Side-chain substitutions in a minibinder against ribosomal protein uL5

The target, large ribosomal subunit protein uL5: MENRLKAQYEKEIVPALVDKFNYTSVMQVPKLAKIVLNMGVGDAVTNAKNLDEAVEELTLISGQKPLVTRAKKSIAGFRLREGMAIGAKVDLRGERMYDFLDKLINVSLPRVRDFHGVSTRSFDGRGNYTLGVREQLIFPEINYDNVNRVRGLDIVIVTTADSDEESRELLTQFGMPFAK

The starting binder, a helical design of 94 residues: DEEERLEKLRERVLEMVERARRIVTFFVELVERFSGNSEEAKDLAEIFYFLLMSMKFRASDTDDLEEMREIARQVVRLFRAILKEFFKLLEENR

Backbone model:
Amino acid sequence: MENRLKAQYEKEIVPALVDKFNYTSVMQVPKLAKIVLNMGVGDAVTNAKNLDEAVEELTLISGQKPLVTRAKKSIAGFRLREGMAIGAKVDLRGERMYDFLDKLINVSLPRVRDFHGVSTRSFDGRGNYTLGVREQLIFPEINYDNVNRVRGLDIVIVTTADSDEESRELLTQFGMPFAK
Amino acid sequence: DEEERLEKLRERVLEMVERARRIVTFFVELVERFSGNSEEAKDLAEIFYFLLMSMKFRASDTDDLEEMREIARQVVRLFRAILKEFFKLLEENR
């Protein structure tokens, strides 16, 4: 069975976008390209256990094994040497991308304490959106009893939109709870 | 009041981090546009994105005004490092 949001995109969101922006070809309609999850290991970069835990948690959240991100260059003053692990990331595409987005919007974001919406200003000028999650605990795959450390992650939603306005409308149609 | 000072500084620090992220993204575009080679710029940007993410979460998590001031100083230093490294990369790709 196809993902609920993918079906919604094809049946409901595409027509809504065509109506709003007056697209003349289906090829013009923006769509999700990928979702990138990044989990940093922060100043505990010297602690390999933190990396292993981040990799495990990101695997649970995403359903995919992440790639460990390593510094390719030393940056003076930040105790960062070439080859040091700085985080873990995973690119989600296709069904896993839609499954993750559905979970994010409808399960995880409602769990955020004092939630007032996500920022309308975190677009990059090219239709891509970045959302920071302060606690991995908002994801249902994370067992509270097994968490040794609260970790945040950045979620980058990459779209084919040509502008931030089109991308914002795409995400709004998916149900992204933008702050007013 | 110290709690109000902390929250005002937190907001300012988080704004600086977001600005720095946008500046990193701008530099990647600039290197790509003028040299056609974005690989080194993307590698450098990845480092700075992770460092900025670390600063963002530390700034979000602390309740200590003195720690917040230290984070603010580190964000300023990180901003300077971004400029230094990307200008060096632009010079190498002329």

The site on the target combines strands, including N38 to V41, T69, A71, I86 to K89, L153 and D154, with loops that carry K72, K73, I75, F78 and R134. The binder meets it mainly through helix 2, flanked by helices 1 and 3. All structures and outcomes here are computed, and none has been confirmed by experiment. Each trial alters the best binder so far, called the parent sequence, and is compared with it.

Trial 1. E29A is predicted to be tolerated, with no clear gain. In helix 1, E29 forms a salt bridge with target R126, whereas alanine makes no lasting contact. The bridge from binder R21 to target D154 also disappears, so neither ion pair seems essential. The parent sequence stays as it is.

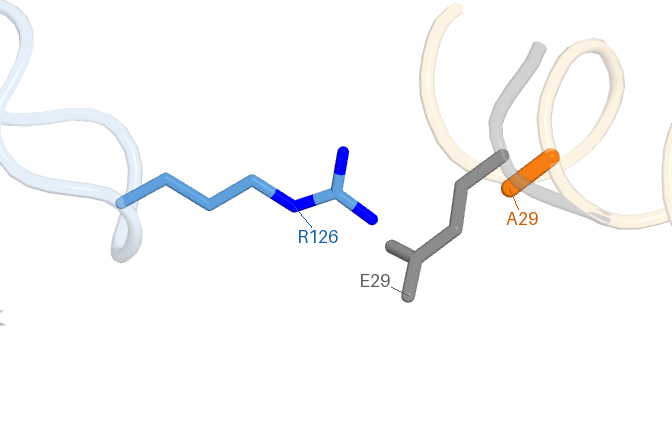
E29A beside target R126, with the old side chain in gray, the new one in orange and the target's residues in blue. Only one of the repeated predictions is pictured each time, with dashes for its possible hydrogen bonds; the text follows the consensus of the predictions, so the two can differ.

Trial 2. E46Y/R58L, both in helix 2, makes the design less likely to bind, by the model. In the parent sequence, E46 rests against target T69 and pairs with target K89, while R58 has no regular partner. The variant cannot be placed reliably on the target, so there are no new contacts to explain the result. Losing the acid beside a lysine is one possible cause. Neither substitution is kept.

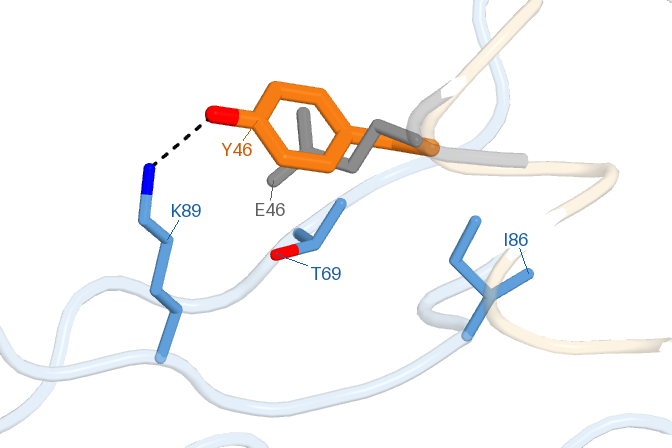
E46Y with target T69, I86 and K89.

Trial 3. R58K/E85K leaves predicted binding about the same. Position 58 still has no consistent contact. In helix 3, E85 gives up its salt bridge with target K73, and the new lysine only grazes target S74 and I75. Even with the charge reversed there is no net cost, which suggests this bridge contributes little here. The parent sequence is retained.

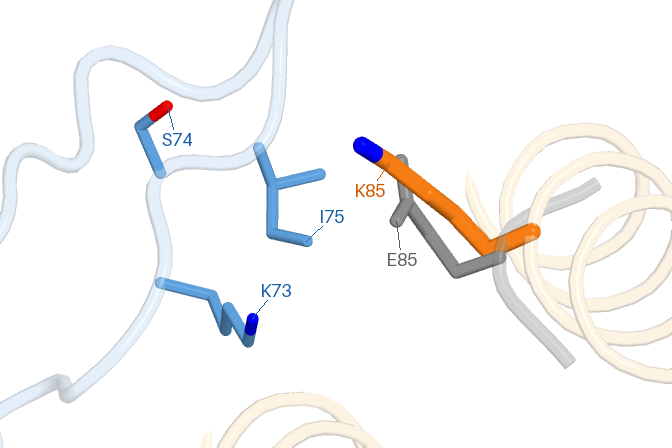
E85K with target K73, S74 and I75.

Trial 4. R58M is neutral by the score and is not adopted. Neither arginine nor methionine holds a contact with the target. Elsewhere, binder I47 and L51 reach target I86 and F78, while two polar contacts from helix 1 fade. Position 58 appears to matter little in this setting.

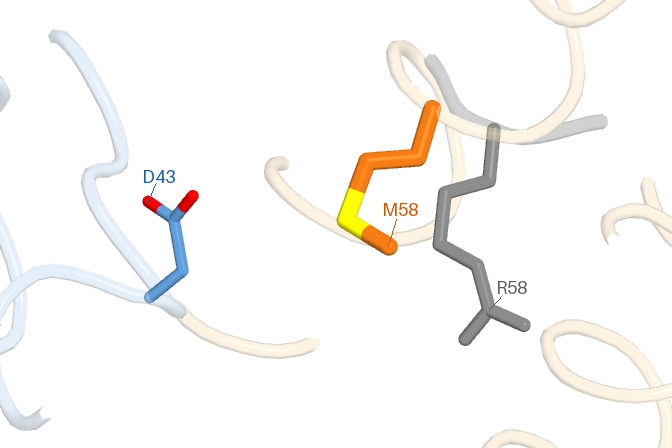
R58M near the target's D43.

Trial 5. I47E/D61W is expected to hurt. In the parent sequence's helix 2, I47 nestles against target A71, K73 and I75, and D61 pairs with target R134. The model finds no dependable arrangement for the variant. Putting a charge into a largely nonpolar contact could be costly, as could replacing an ion pair with a bulky ring, but the trial cannot separate the two. Both are dropped.

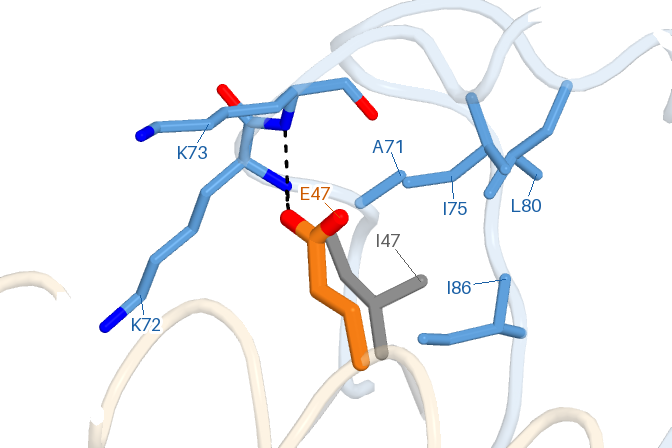
I47E with target A71, K72, K73, I75, L80 and I86.

Trial 6. With F50Y, predicted binding is stronger. In the middle of helix 2, F50 lies across target N38, G40, T69, I86 and G87. Tyrosine preserves those contacts and adds hydrogen bonds to target N38 and T69. Its hydroxyl plausibly suits a surface that mixes polar side chains with flat, glycine-rich backbone. Several helix 1 contacts lapse, and F50Y enters the parent sequence.

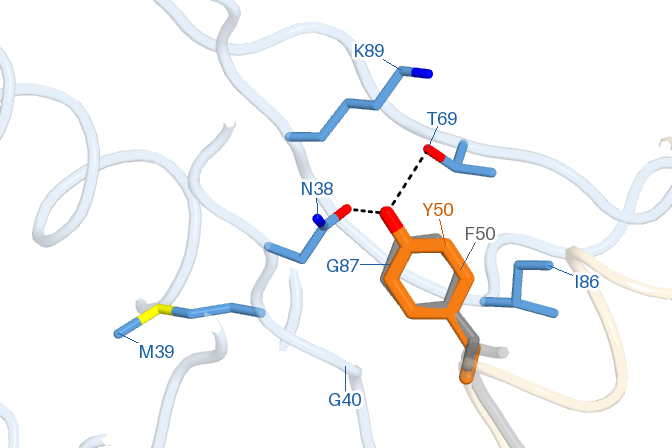
F50Y with target N38, G40, T69, I86 and neighboring residues.

Trial 7. F48A/S60A is predicted to be highly advantageous. Along helix 2, position 48 loses its contact with target I75, while A60 stays against target R134 without the backbone hydrogen bond seen with serine. Binder L44 and I47 gain contacts with target K73 and L80, E46 takes over from binder D43 in pairing with target K72, and Y50 loses its bond to target T69.

Removing the large ring may let the helix settle better against the target loop, and alanine favors helices more than serine does. Neither substitution is tested alone, so the gain belongs to the pair, and both are carried forward.

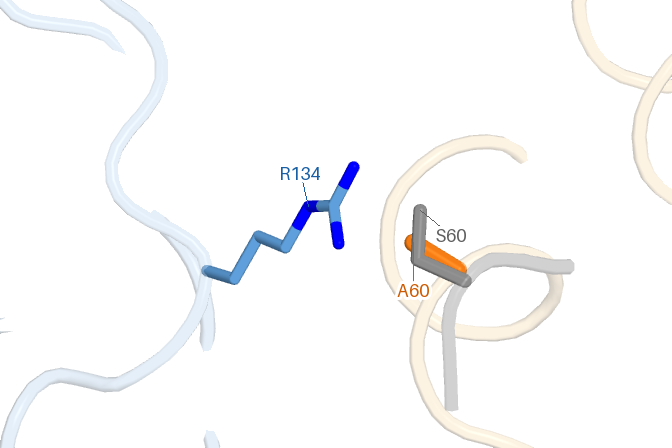
S60A beside target R134.

Trial 8. E85W makes the design much less likely to bind, by the model. Tryptophan leans on target K73 where glutamate formed a salt bridge, and binder E46 loses its pairing with target K72. Lysine was tolerated here in an earlier parent sequence, so the bulk of the ring is a likelier cause than the missing acid alone. E85 stays.

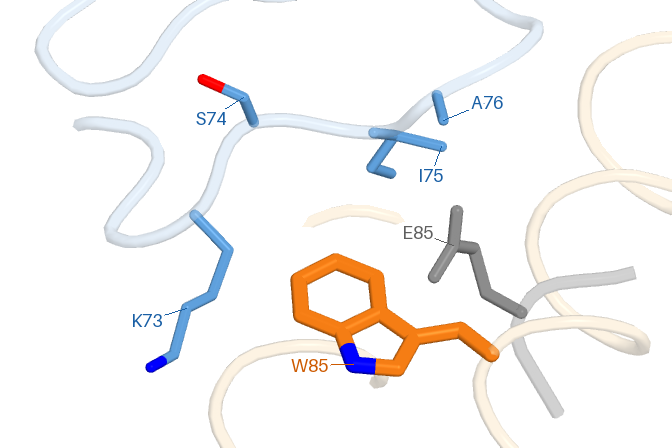
E85W with target K73, S74, I75 and A76.

Trial 9. M53S is inferior by the score. In helix 2, M53 covers target N38, M39 and D154. Serine hydrogen-bonds to target D154 but gives up that coverage, and neighboring binder Y49 loses its bond to target N38. A small polar group apparently cannot make up for the lost nonpolar surface. The substitution is discarded.

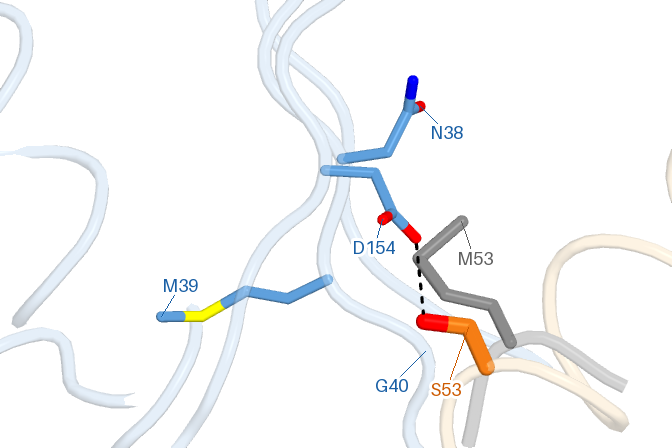
M53S with target N38, M39, G40 and D154.

Trial 10. For E46R/R77H, predicted binding is weaker. R46 hydrogen-bonds to the backbone of target R70, but puts a positive charge beside target K72, where glutamate made a salt bridge. In helix 3, position 77 touches target F78 as either residue. Repulsion at 46 is the more visible explanation, although the histidine may contribute. The parent sequence is unchanged.

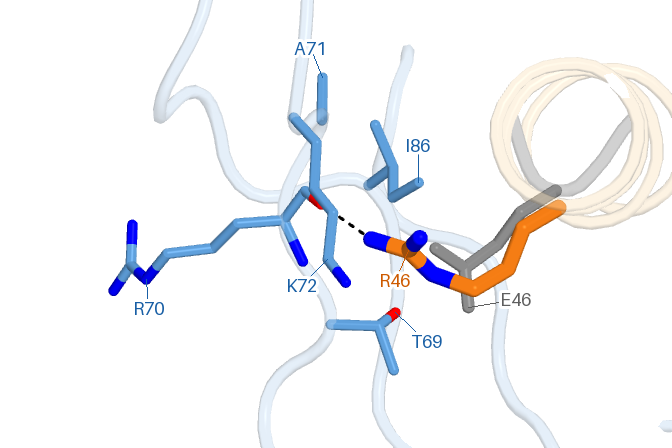
E46R with target T69, R70, A71, K72 and I86.

Trial 11. M53L is expected to help. Leucine meets the same target residues as methionine, N38, M39 and D154, so the contacts alone do not explain the gain. A branched, less flexible side chain may fill the space more snugly, consistent with serine's poorer result here. L53 joins the parent sequence.

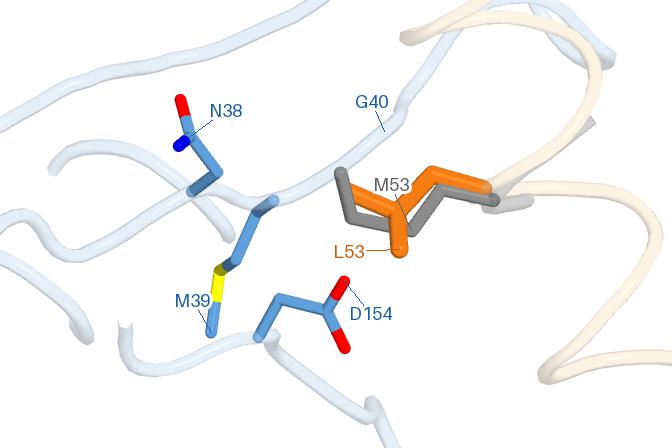
M53L with target N38, M39, G40 and D154.

Trial 12. K8A makes no appreciable difference to predicted binding. This helix 1 position lies away from the target with either side chain. Binder S54 picks up a hydrogen bond to the backbone of target G42, without evident benefit. K8 is retained.

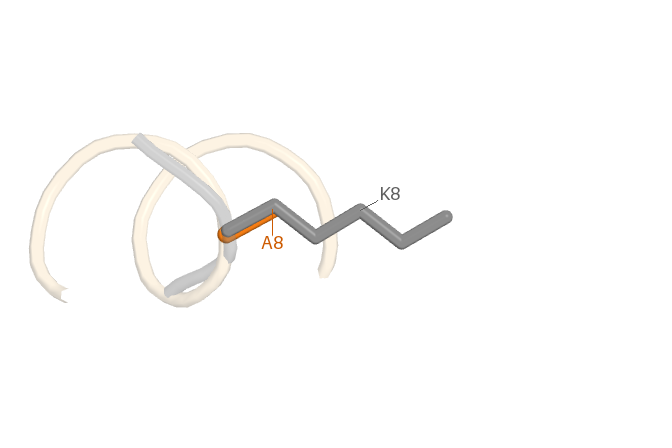
K8A, with no target residue close enough to be drawn.

Trial 13. Y50M is predicted to be severely damaging. Methionine still reaches target N38, T69, I86 and G87, but the hydrogen bond to N38 is gone, and binder E46 shifts from target K72 to K89. Together with the result for F50Y, this suggests that the position benefits from a hydroxyl and probably from a flat ring as well. Y50 stays.

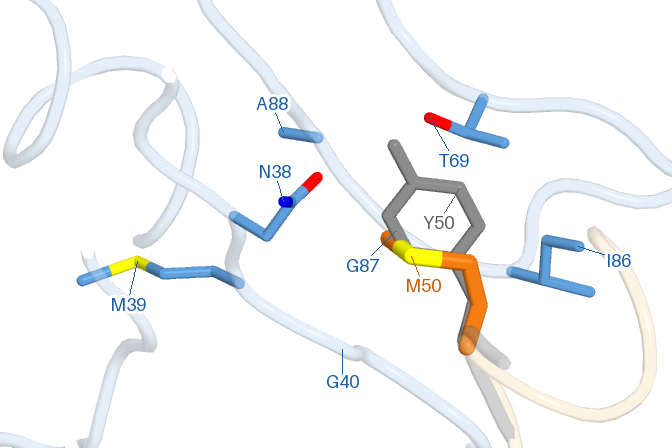
Y50M with target N38, T69, I86, G87 and neighboring residues.

Trial 14. Y49E/F57E, both in helix 2, is far inferior by the score. Y49 touches and hydrogen-bonds to target N38, while E49 has no stable partner. F57 spreads over target G132, V133, R134, G152 and L153. Of these, E57 keeps only G152, adding a hydrogen bond to the backbone of target G40. Losing two aromatic surfaces probably outweighs that bond, though the cost cannot be divided between them. Neither is kept.

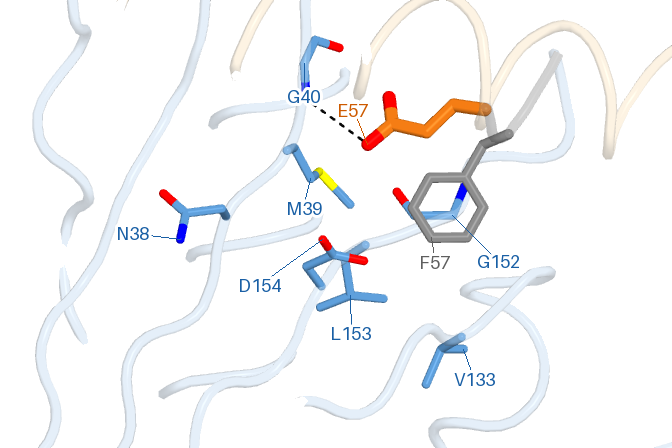
F57E with target G40, V133, G152, L153 and neighboring residues.

Trial 15. I47Y/F57T is expected to hurt substantially. Y47 keeps most of isoleucine's contacts, trades target K73 for F78 and hydrogen-bonds to the backbone of target K72, while binder L44, E46 and L51 lose their usual partners. T57 leaves the phenylalanine's patch and touches only target R151. Crowding at 47, the vacated patch at 57, or both could be responsible. The parent sequence stands.

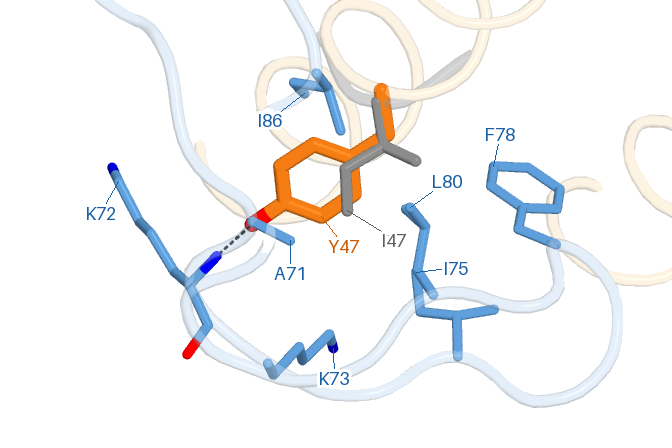
I47Y with target A71, K72, K73, I75, F78, L80 and I86.

Trial 16. S54D/F57Y makes the design more likely to bind, by the model. In helix 2, S54 touches target G40, whereas D54 extends along target G40, V41 and G42 and hydrogen-bonds to the G42 backbone. Y57 keeps most of the aromatic contacts and adds hydrogen bonds to target D154 and the backbone of target L153. Both seem to add polar partners while preserving close packing, though their shares of the gain are unknown. The pair enters the parent sequence.

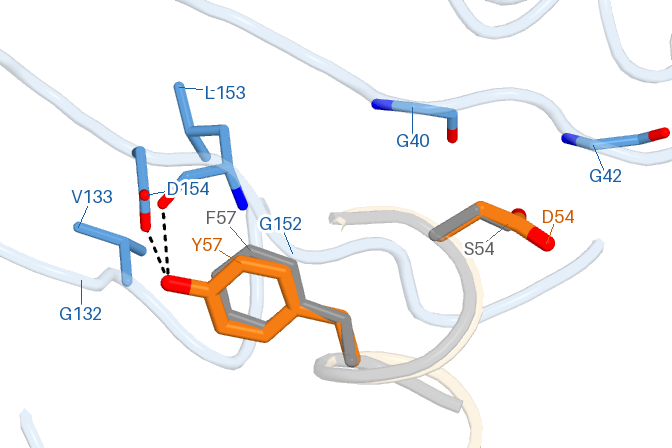
S54D/F57Y with target G40, G42, V133, G152, L153, D154 and G132.

Trial 17. After Y57R, predicted binding is far weaker. Arginine touches only target R151, abandoning the tyrosine's patch and both of its hydrogen bonds. The salt bridge from binder K56 to target D154 also breaks. This single substitution supports what the glutamate and threonine variants suggested, that the patch calls for an aromatic ring. Y57 is retained.

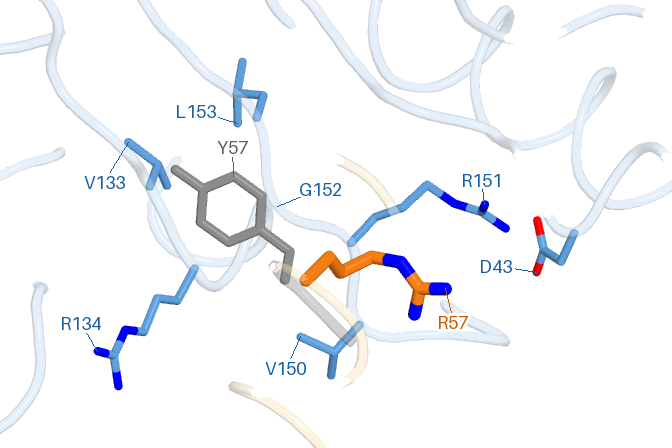
Y57R with target V133, R134, R151, G152, L153 and neighboring residues.

The best design overall comes from trial 16 and carries F48A/F50Y/M53L/S54D/F57Y/S60A. It is far superior to the start by the score, and its interface is modelled with confidence.

Its sequence is: DEEERLEKLRERVLEMVERARRIVTFFVELVERFSGNSEEAKDLAEIAYYLLLDMKYRAADTDDLEEMREIARQVVRLFRAILKEFFKLLEENR

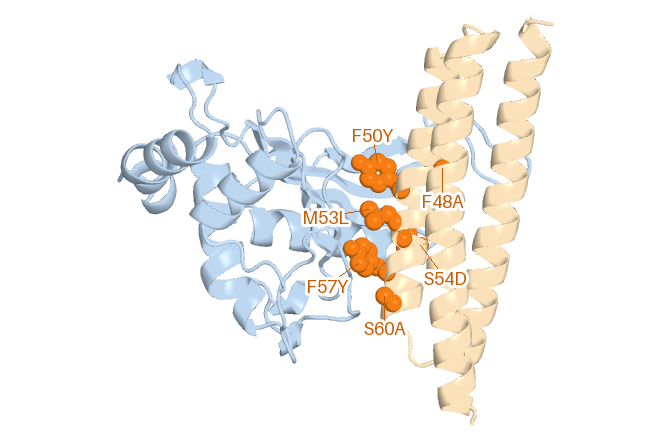
The final complex, with the target in pale blue, the binder in pale orange and the side chains that differ from the start as orange spheres.

Against this target, the predictions favor an interface carried by binder helix 2, with tyrosines at 50 and 57. Y50 covers the target strands around N38 and I86, Y57 covers target V133 to R134 and G152 to L153, and each adds hydrogen bonding. Between them, leucine is the preferred side chain tried at 53. Aspartate at 54 is favored in combination with Y57, and alanines at 48 and 60 are favored as a pair. On the less direct evidence of paired substitutions, it is best to keep an acid at 46 near the target's lysines, a compact nonpolar residue at 47, tyrosine at 49 and an acid at 61 facing target R134.

The predictions argue against nonaromatic residues at 50 or 57, a small polar residue at 53 and a bulky ring at 85. Positions 8, 29 and 58 appear permissive. New hydrogen bonds accompany predicted gains where close packing is preserved, and do not rescue designs that give it up.